The target was a DUF3775 domain-containing protein from an uncultured Roseobacter species, and the sequence used may represent just one domain of it. The site lay where several helices meet two stretches of loop, and the binder was a 125-residue nanobody.

Target sequence: MLDIAVTKVAQIILYGHEIDRAEAELRGFLETLNEDECHSLIAIMWIGRDSFSADEYSEALETAKREAVTPTADYLIGTPHFADHLEAGLELLGTSASDAEQSLL

Starting nanobody: DVQLVESGGGSVQAGGSLRLSCAASGKTFSILTMGWFRQAPGKEREGVAAGIWSIGSTYYADSVKGRFTVSLDNAENTVYLQMNSLKPEDTALYYCAAVEEAPYNPFSAKSYKYWGQGTQVTVSS

This is the structural model for those sequences.
Amino acid sequence: MLDIAVTKVAQIILYGHEIDRAEAELRGFLETLNEDECHSLIAIMWIGRDSFSADEYSEALETAKREAVTPTADYLIGTPHFADHLEAGLELLGTSASDAEQSLL
Amino acid sequence: DVQLVESGGGSVQAGGSLRLSCAASGKTFSILTMGWFRQAPGKEREGVAAGIWSIGSTYYADSVKGRFTVSLDNAENTVYLQMNSLKPEDTALYYCAAVEEAPYNPFSAKSYKYWGQGTQVTVSS
């Protein structure tokens, strides 16, 4: 079970597709997340990046909790293609990223 | 295909200062994250300072916080480590490291892809 709502992940993805003009908005949004949400978000991205398989979500989550040093916004925004990774991660975890994104437009 | 060249190491008395330089060359120099690591004889390599230049953030290990400062000269694609109030415990081979993305743990050597050959810092009491 994800500790972050899929619609929050979708909003982050949408900001990421326009990062050149939406970085400040994305940073503000990420600052509203609690620690559990942040760790879940990073785990989803790692799965989409193929750093963990989809059946390793619990392991990715524990790694995020243990290894967190860089603030979530700095890390996420500094990761090339993070929005694409999040999209792929949601799909691999059984959620349609497209449907969630469309619900916000 | 990033190359890193450290310089500025040497010997200094306790309480002194040194400034290390790490010049990066290659195709993606403007988006690098650059970190400083050190390894004393018989000890594991440890991260001491890092700059995530894509976002302008810097990070320091507790053992050097307030004494070391990392900075970037973007025009020269060079990062500096200013080391003040040096102690004998700072004696080590200092490495710079780089990666094309922001690391989740900037003090973890596993986060970095490119490494320099190191420069020796010796602090005598």

Residues are numbered sequentially along each chain, with no antibody numbering scheme. Every structure and every effect on binding described here was computed, and none was measured.

On the target, helices supplied Ile42, Trp46, Ala64, Glu67, Asp74 and Tyr75, while the loops supplied Ala68 through Pro71, along with Pro80. The nanobody approached with two of its binding loops. In CDR2, Ile55, Ser57 and Tyr59 gathered around the target's Asp74. In CDR3, Glu101 through Phe107 ran across the site, with Pro106 and Phe107 resting on the target's Val69. This design was the first lead, and each trial was built on the current lead and compared with it.

The first trial changed the nanobody's Asn105, in CDR3, to Thr, and was computed to be strongly unfavorable. The asparagine had hydrogen-bonded to the target's Glu67 and leaned on Val69. With threonine there, the nanobody could no longer be placed reliably on the target. Threonine is also small and polar, but it branches right beside the backbone and may not allow the loop shape that asparagine does.

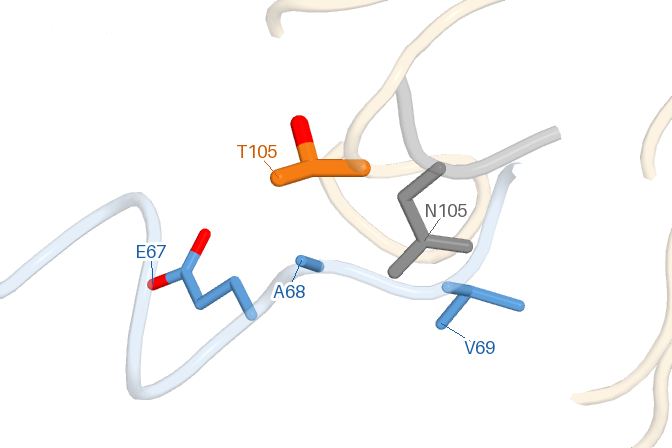
Asn105 to Thr beside the target's Glu67, Ala68 and Val69, with the old side chain in gray, the new one in orange and target residues in blue. Dashes in these pictures mark polar contacts in a single prediction; the text goes by what most predictions agree on, which may be fewer bonds.

Asn105 to Ile came next and was predicted to diminish binding sharply. Isoleucine might seem a natural neighbor for the target's greasy Val69, yet no dependable complex emerged. It shares threonine's early branch and has no polar group, so it may have suited neither the loop nor the nearby Glu67.

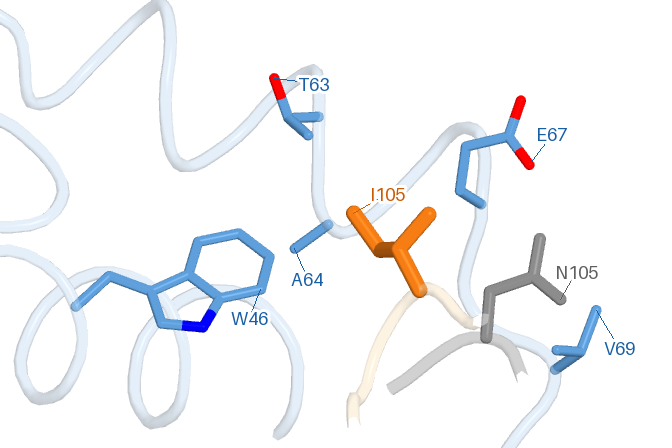
Asn105 to Ile, shown with the target's Trp46, Ala64, Glu67 and Val69.

Pairing Tyr104 to Trp with Asn105 to Tyr was computed to be highly unfavorable. The nanobody's Tyr104 had nestled among the target's Ile42, Trp46, Ala64, Glu67, Ala68 and Tyr75, donating a hydrogen bond to the backbone of Ala64 while its own backbone bonded to Val69 and Thr70. The variant had no convincing binding position. Two enlarged side chains may have crowded the pocket, though their effects could not be separated.

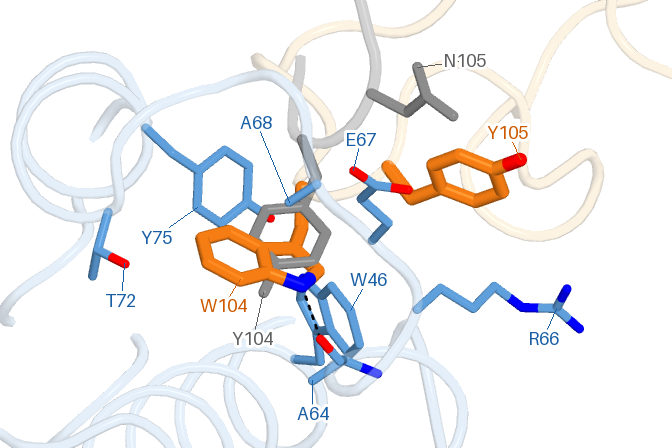
Tyr104 to Trp and Asn105 to Tyr among the target's Trp46, Ala64, Glu67 and Tyr75.

Tyr59 to Arg in CDR2, together with Glu101 to Asp in CDR3, brought a steep drop in predicted binding. Tyr59 had lain against the target's Thr70 and Pro71 and hydrogen-bonded to Asp74, while Glu101 had formed a salt bridge with Arg49 and touched Pro80. The modelled complex became too uncertain to read. Arginine gave up the aromatic ring and aspartate shortened the acid's reach, and either could have mattered.

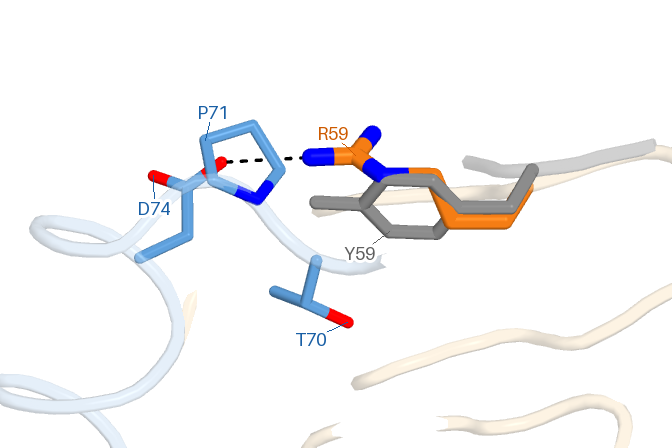
Tyr59 to Arg near the target's Thr70, Pro71 and Asp74.

The combination of Tyr59 to Asp and Tyr104 to Gly was predicted to diminish binding severely, and it left no trustworthy docked arrangement. Glycine would empty the pocket that Tyr104 had filled, and aspartate would put a negative charge near the target's Asp74. Both were plausible liabilities, but this trial could not apportion the loss.

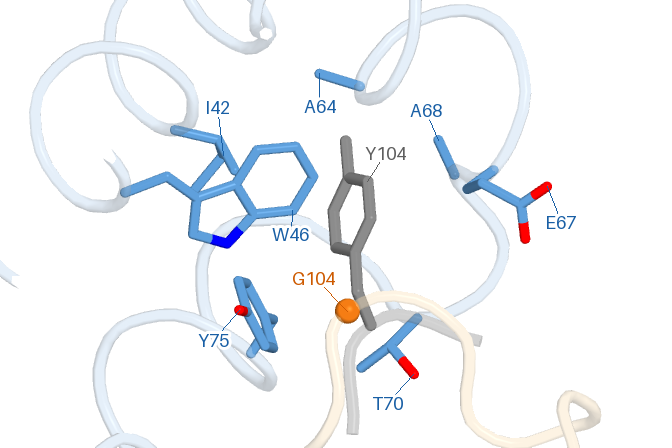
Tyr104 to Gly, laid onto the earlier design's pose, with the target's Ile42, Trp46, Ala64 and Tyr75.

Asn105 to Phe, made alone, was computed to be very unfavorable. The contacts with the target's Glu67 and Val69 gave way to an unresolved interface. Phenylalanine does not branch beside the backbone, so branching could not explain every loss here. More likely, the position needed asparagine's particular blend of compactness, polarity and backbone preference.

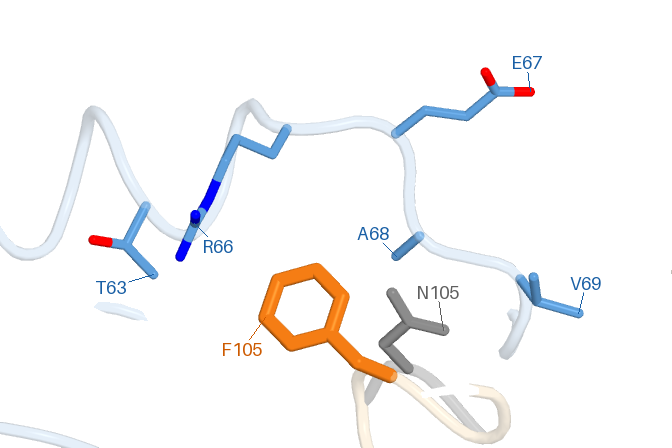
Asn105 to Phe beside the target's Arg66, Glu67, Ala68 and Val69.

Pro103 to Leu, in CDR3, was predicted to boost binding greatly, and it became the current lead. Leucine made the same backbone hydrogen bond to the target's Thr70 as proline had, so the differences lay elsewhere. The nanobody's Tyr104 gained packing on Thr70 and a hydrogen bond to Thr72, and Leu32 in CDR1 reached Pro80. Meanwhile Ser57 lost its hydrogen bond to Asp74, Glu101 left Pro80, and Ala102 lost its backbone bond to Gly78. Proline's ring restricts the backbone, and removing it may have let the loop seat Tyr104 more comfortably.

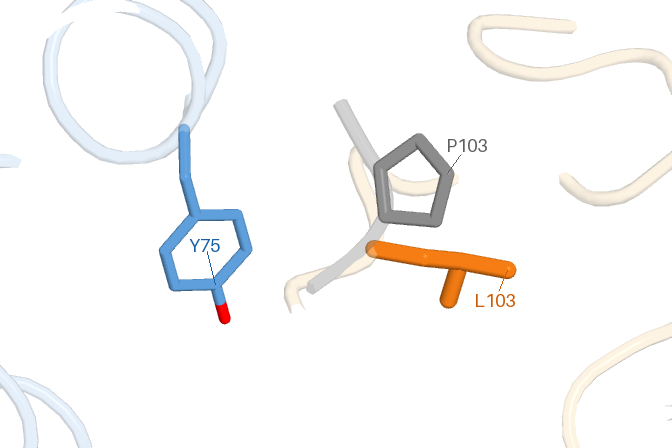
Pro103 to Leu next to the target's Tyr75.

Two CDR2 mutations, Ile52 to Phe and Ser57 to Arg, were together computed to be favorable, and both joined Leu103 in the current lead. Ile52 had only grazed the target's Thr70, whereas the larger phenylalanine packed against it. Ser57 had hardly reached Asp74, whereas arginine lay along it and formed a salt bridge, at the price of approaching the target's positively charged Arg27. Either mutation, or both, could account for the gain.

CDR3 adjusted as well. Tyr104 traded packing on Thr70 for closer contact with Glu67 and Thr72, and Pro106 picked up Thr70. Asn105 lost its side-chain hydrogen bond to Glu67, so that bond was evidently dispensable.

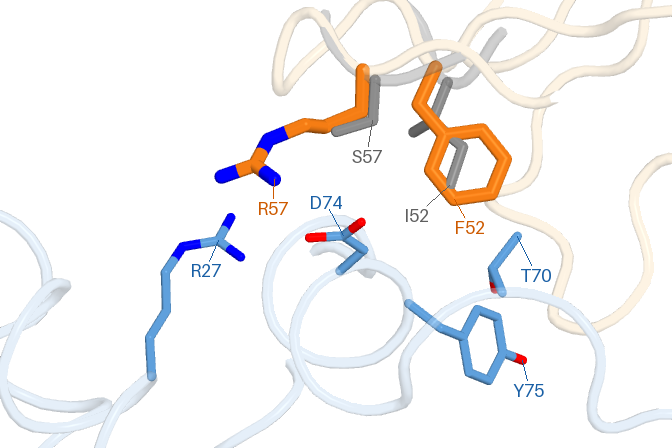
Ser57 to Arg and Ile52 to Phe with the target's Arg27, Thr70, Asp74 and Tyr75.

Tyr104 to Leu was predicted to diminish binding. Leucine kept the backbone bonds to the target's Val69 and Thr70 and still touched most of the pocket, including Ile42, Trp46 and Tyr75. However, it lost both the packing and the hydrogen bond with Thr72, and neighboring Asn105 lost a backbone bond to Glu67. New contact between Ala102 and the target's Gly78 did not compensate. The pocket seemed to accept a hydrophobic side chain while preferring tyrosine's length and hydroxyl.

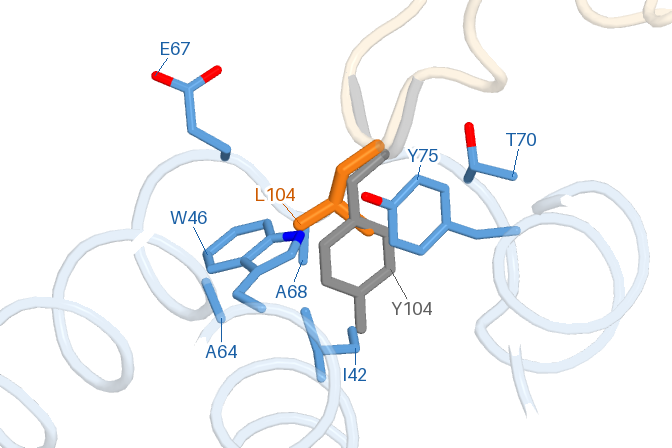
Tyr104 to Leu among the target's Ile42, Trp46, Ala64, Thr70 and Tyr75.

Asn105 to Thr, retried on the current lead, was computed to be deeply unfavorable, again with no settled binding position. In this lead the asparagine packed on the target's Glu67 and Val69 and bonded to Glu67 through its backbone only. Threonine could in principle make that bond too, which suggested that asparagine mattered for the loop's shape or local fit.

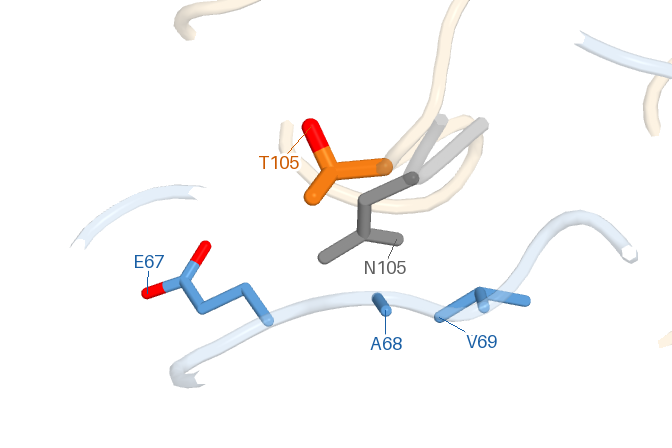
Asn105 to Thr alongside the target's Glu67, Ala68 and Val69.

Arg57 to Trp proved unfavorable in the computation. Tryptophan packed against the target's Arg27 and Asp74 and removed the meeting of like charges, but it also gave up the salt bridge. In CDR3, Tyr104 shifted its packing from Thr72 back to Thr70, Pro106 left Thr70, and Asn105 regained its hydrogen bond to Glu67. The charge pair with Asp74 was apparently worth more than relief from Arg27.

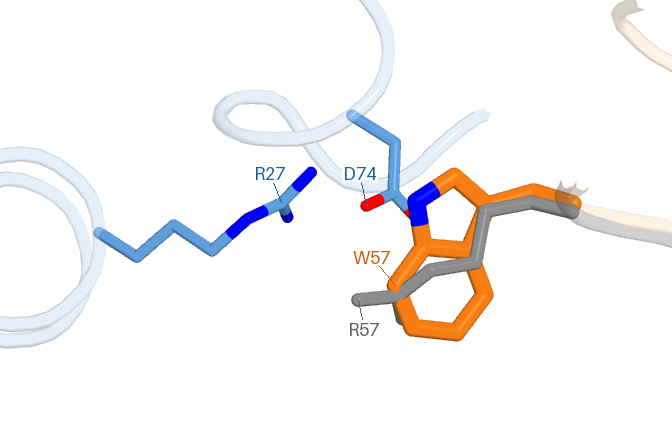
Arg57 to Trp with the target's Arg27 and Asp74.

Phe29 to Ser in CDR1, combined with Tyr104 to Leu, lowered predicted binding. Neither residue at position 29 touched the target consistently. Leu104 again lacked the contacts with the target's Thr72, and Asn105 swapped its backbone bond to Glu67 for a side-chain one. The result resembled that of Leu104 alone, so the missing tyrosine was the likeliest cause.

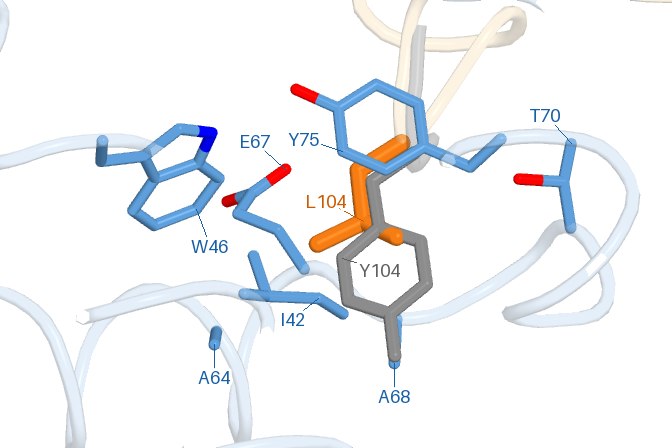
Tyr104 to Leu, from the variant with Ser29, near the target's Ile42, Trp46 and Tyr75.

Ile31 to Leu, also in CDR1 and also paired with Tyr104 to Leu, was computed to be unfavorable. Position 31 made no lasting contact with the target before or after this conservative swap. Leu104 showed the same detachment from the target's Thr72, and nothing suggested that the CDR1 mutation offset it.

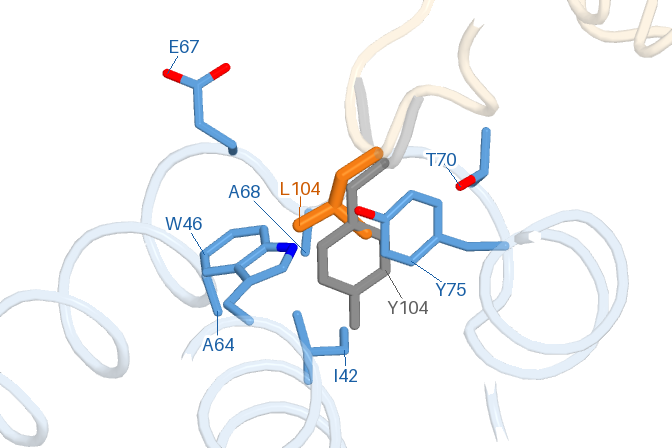
Tyr104 to Leu, from the variant with Leu31, near the target's Ala64, Glu67 and Ala68.

With Gly56 to Asn in CDR2 accompanying Tyr104 to Leu, binding was predicted to diminish. Position 56 formed no stable contact in either form. This time Leu104 lost the target's Ile42 and Ala64 as well as Thr72, and Pro106 came away from Thr70. Leucine appeared to fill the pocket less fully, although the contacts did not show how Asn56 might have contributed.

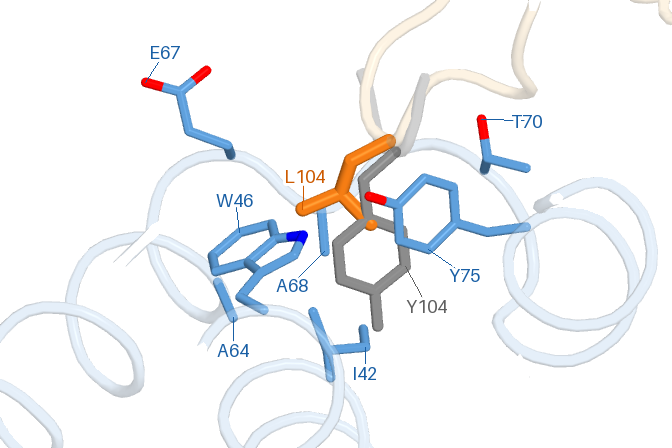
Tyr104 to Leu, from the variant with Asn56, near the target's Ile42, Trp46 and Ala64.

Leu32 to Phe, in CDR1, was computed to be unfavorable. Leucine had rested on the target's Pro80, but phenylalanine found no regular partner despite its greater size. The nanobody's Phe52 gained contact with Gly78, while CDR3 shifted as it had with Trp57. The rigid ring may have been unable to sit where leucine did.

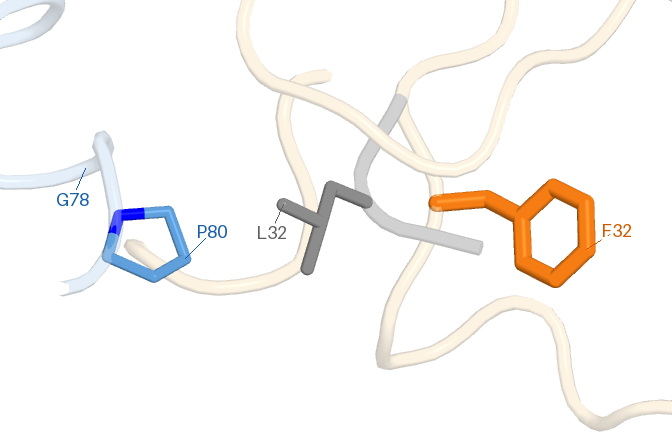
Leu32 to Phe near the target's Gly78 and Pro80.

Tyr59 to Lys was predicted to diminish binding drastically. The tyrosine had packed on the target's Thr70, Pro71 and Asp74 and hydrogen-bonded to Asp74. Lysine kept none of this and touched only Val69. A positive charge looked suitable for an aspartate, yet no salt bridge formed, perhaps because the flexible chain had no flat face to hold it against Thr70 and Pro71.

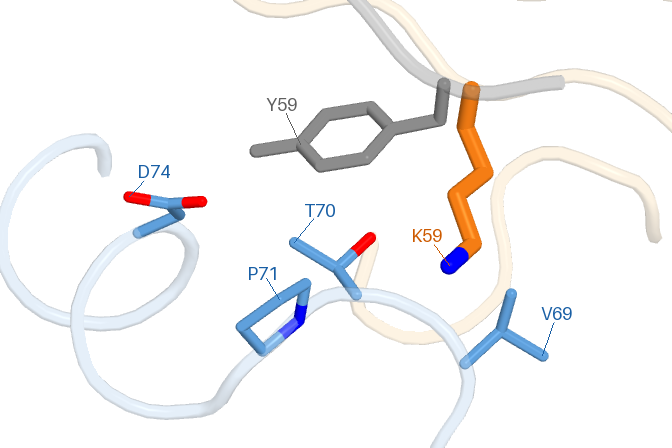
Tyr59 to Lys with the target's Val69, Thr70, Pro71 and Asp74.

Tyr59 to His was computed to be unfavorable, though less so than lysine. Histidine's ring preserved the packing on the target's Thr70 and Pro71, but the shorter side chain lost all contact with Asp74. The comparison suggested two jobs for tyrosine here: its ring covered the target's loop, and its hydroxyl reached the acid.

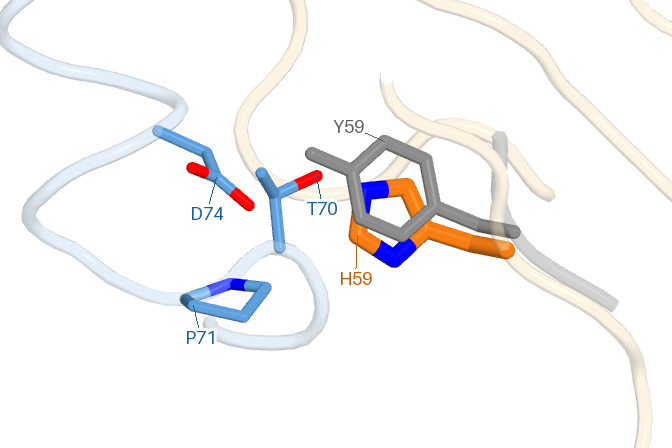
Tyr59 to His beside the target's Thr70, Pro71 and Asp74.

The best design overall carried Ile52 to Phe, Ser57 to Arg and Pro103 to Leu. It was predicted to bind far better than the starting nanobody, with a confidently modelled interface.

Final nanobody: DVQLVESGGGSVQAGGSLRLSCAASGKTFSILTMGWFRQAPGKEREGVAAGFWSIGRTYYADSVKGRFTVSLDNAENTVYLQMNSLKPEDTALYYCAAVEEALYNPFSAKSYKYWGQGTQVTVSS

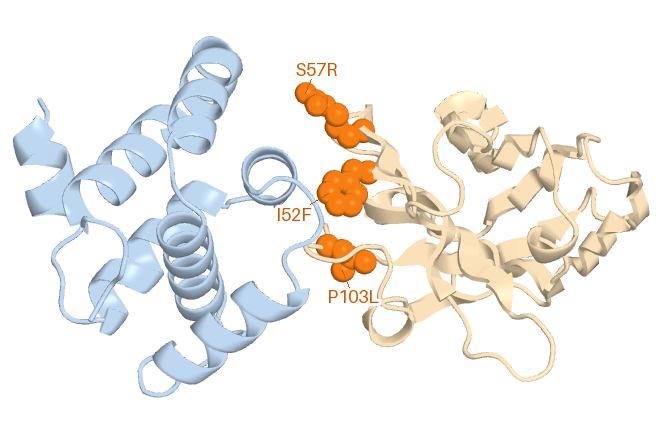
The whole final complex, with the target in pale blue, the nanobody in pale orange and the side chains that differ from the start as orange spheres.

For this target, the predictions favored a CDR3 that bonded through its backbone to Glu67, Val69 and Thr70 and set a tyrosine, at nanobody position 104, into the pocket lined by Ile42, Trp46 and Tyr75, within reach of Thr72. On either side of that anchor, they favored leucine over proline at 103 and asparagine at 105. Around the target's Asp74, they favored tyrosine at 59 for both its ring and its hydroxyl, and arginine at 57 for a salt bridge despite nearby Arg27. Phenylalanine at 52 covered the target's Thr70, though it was never tested alone, and leucine at 32 suited Pro80.

The changes to avoid, by the same predictions, were branched or aromatic replacements for Asn105, a smaller side chain at 104, bulky rings at 32 or 57, and anything at 59 that gave up tyrosine's flat face or its reach.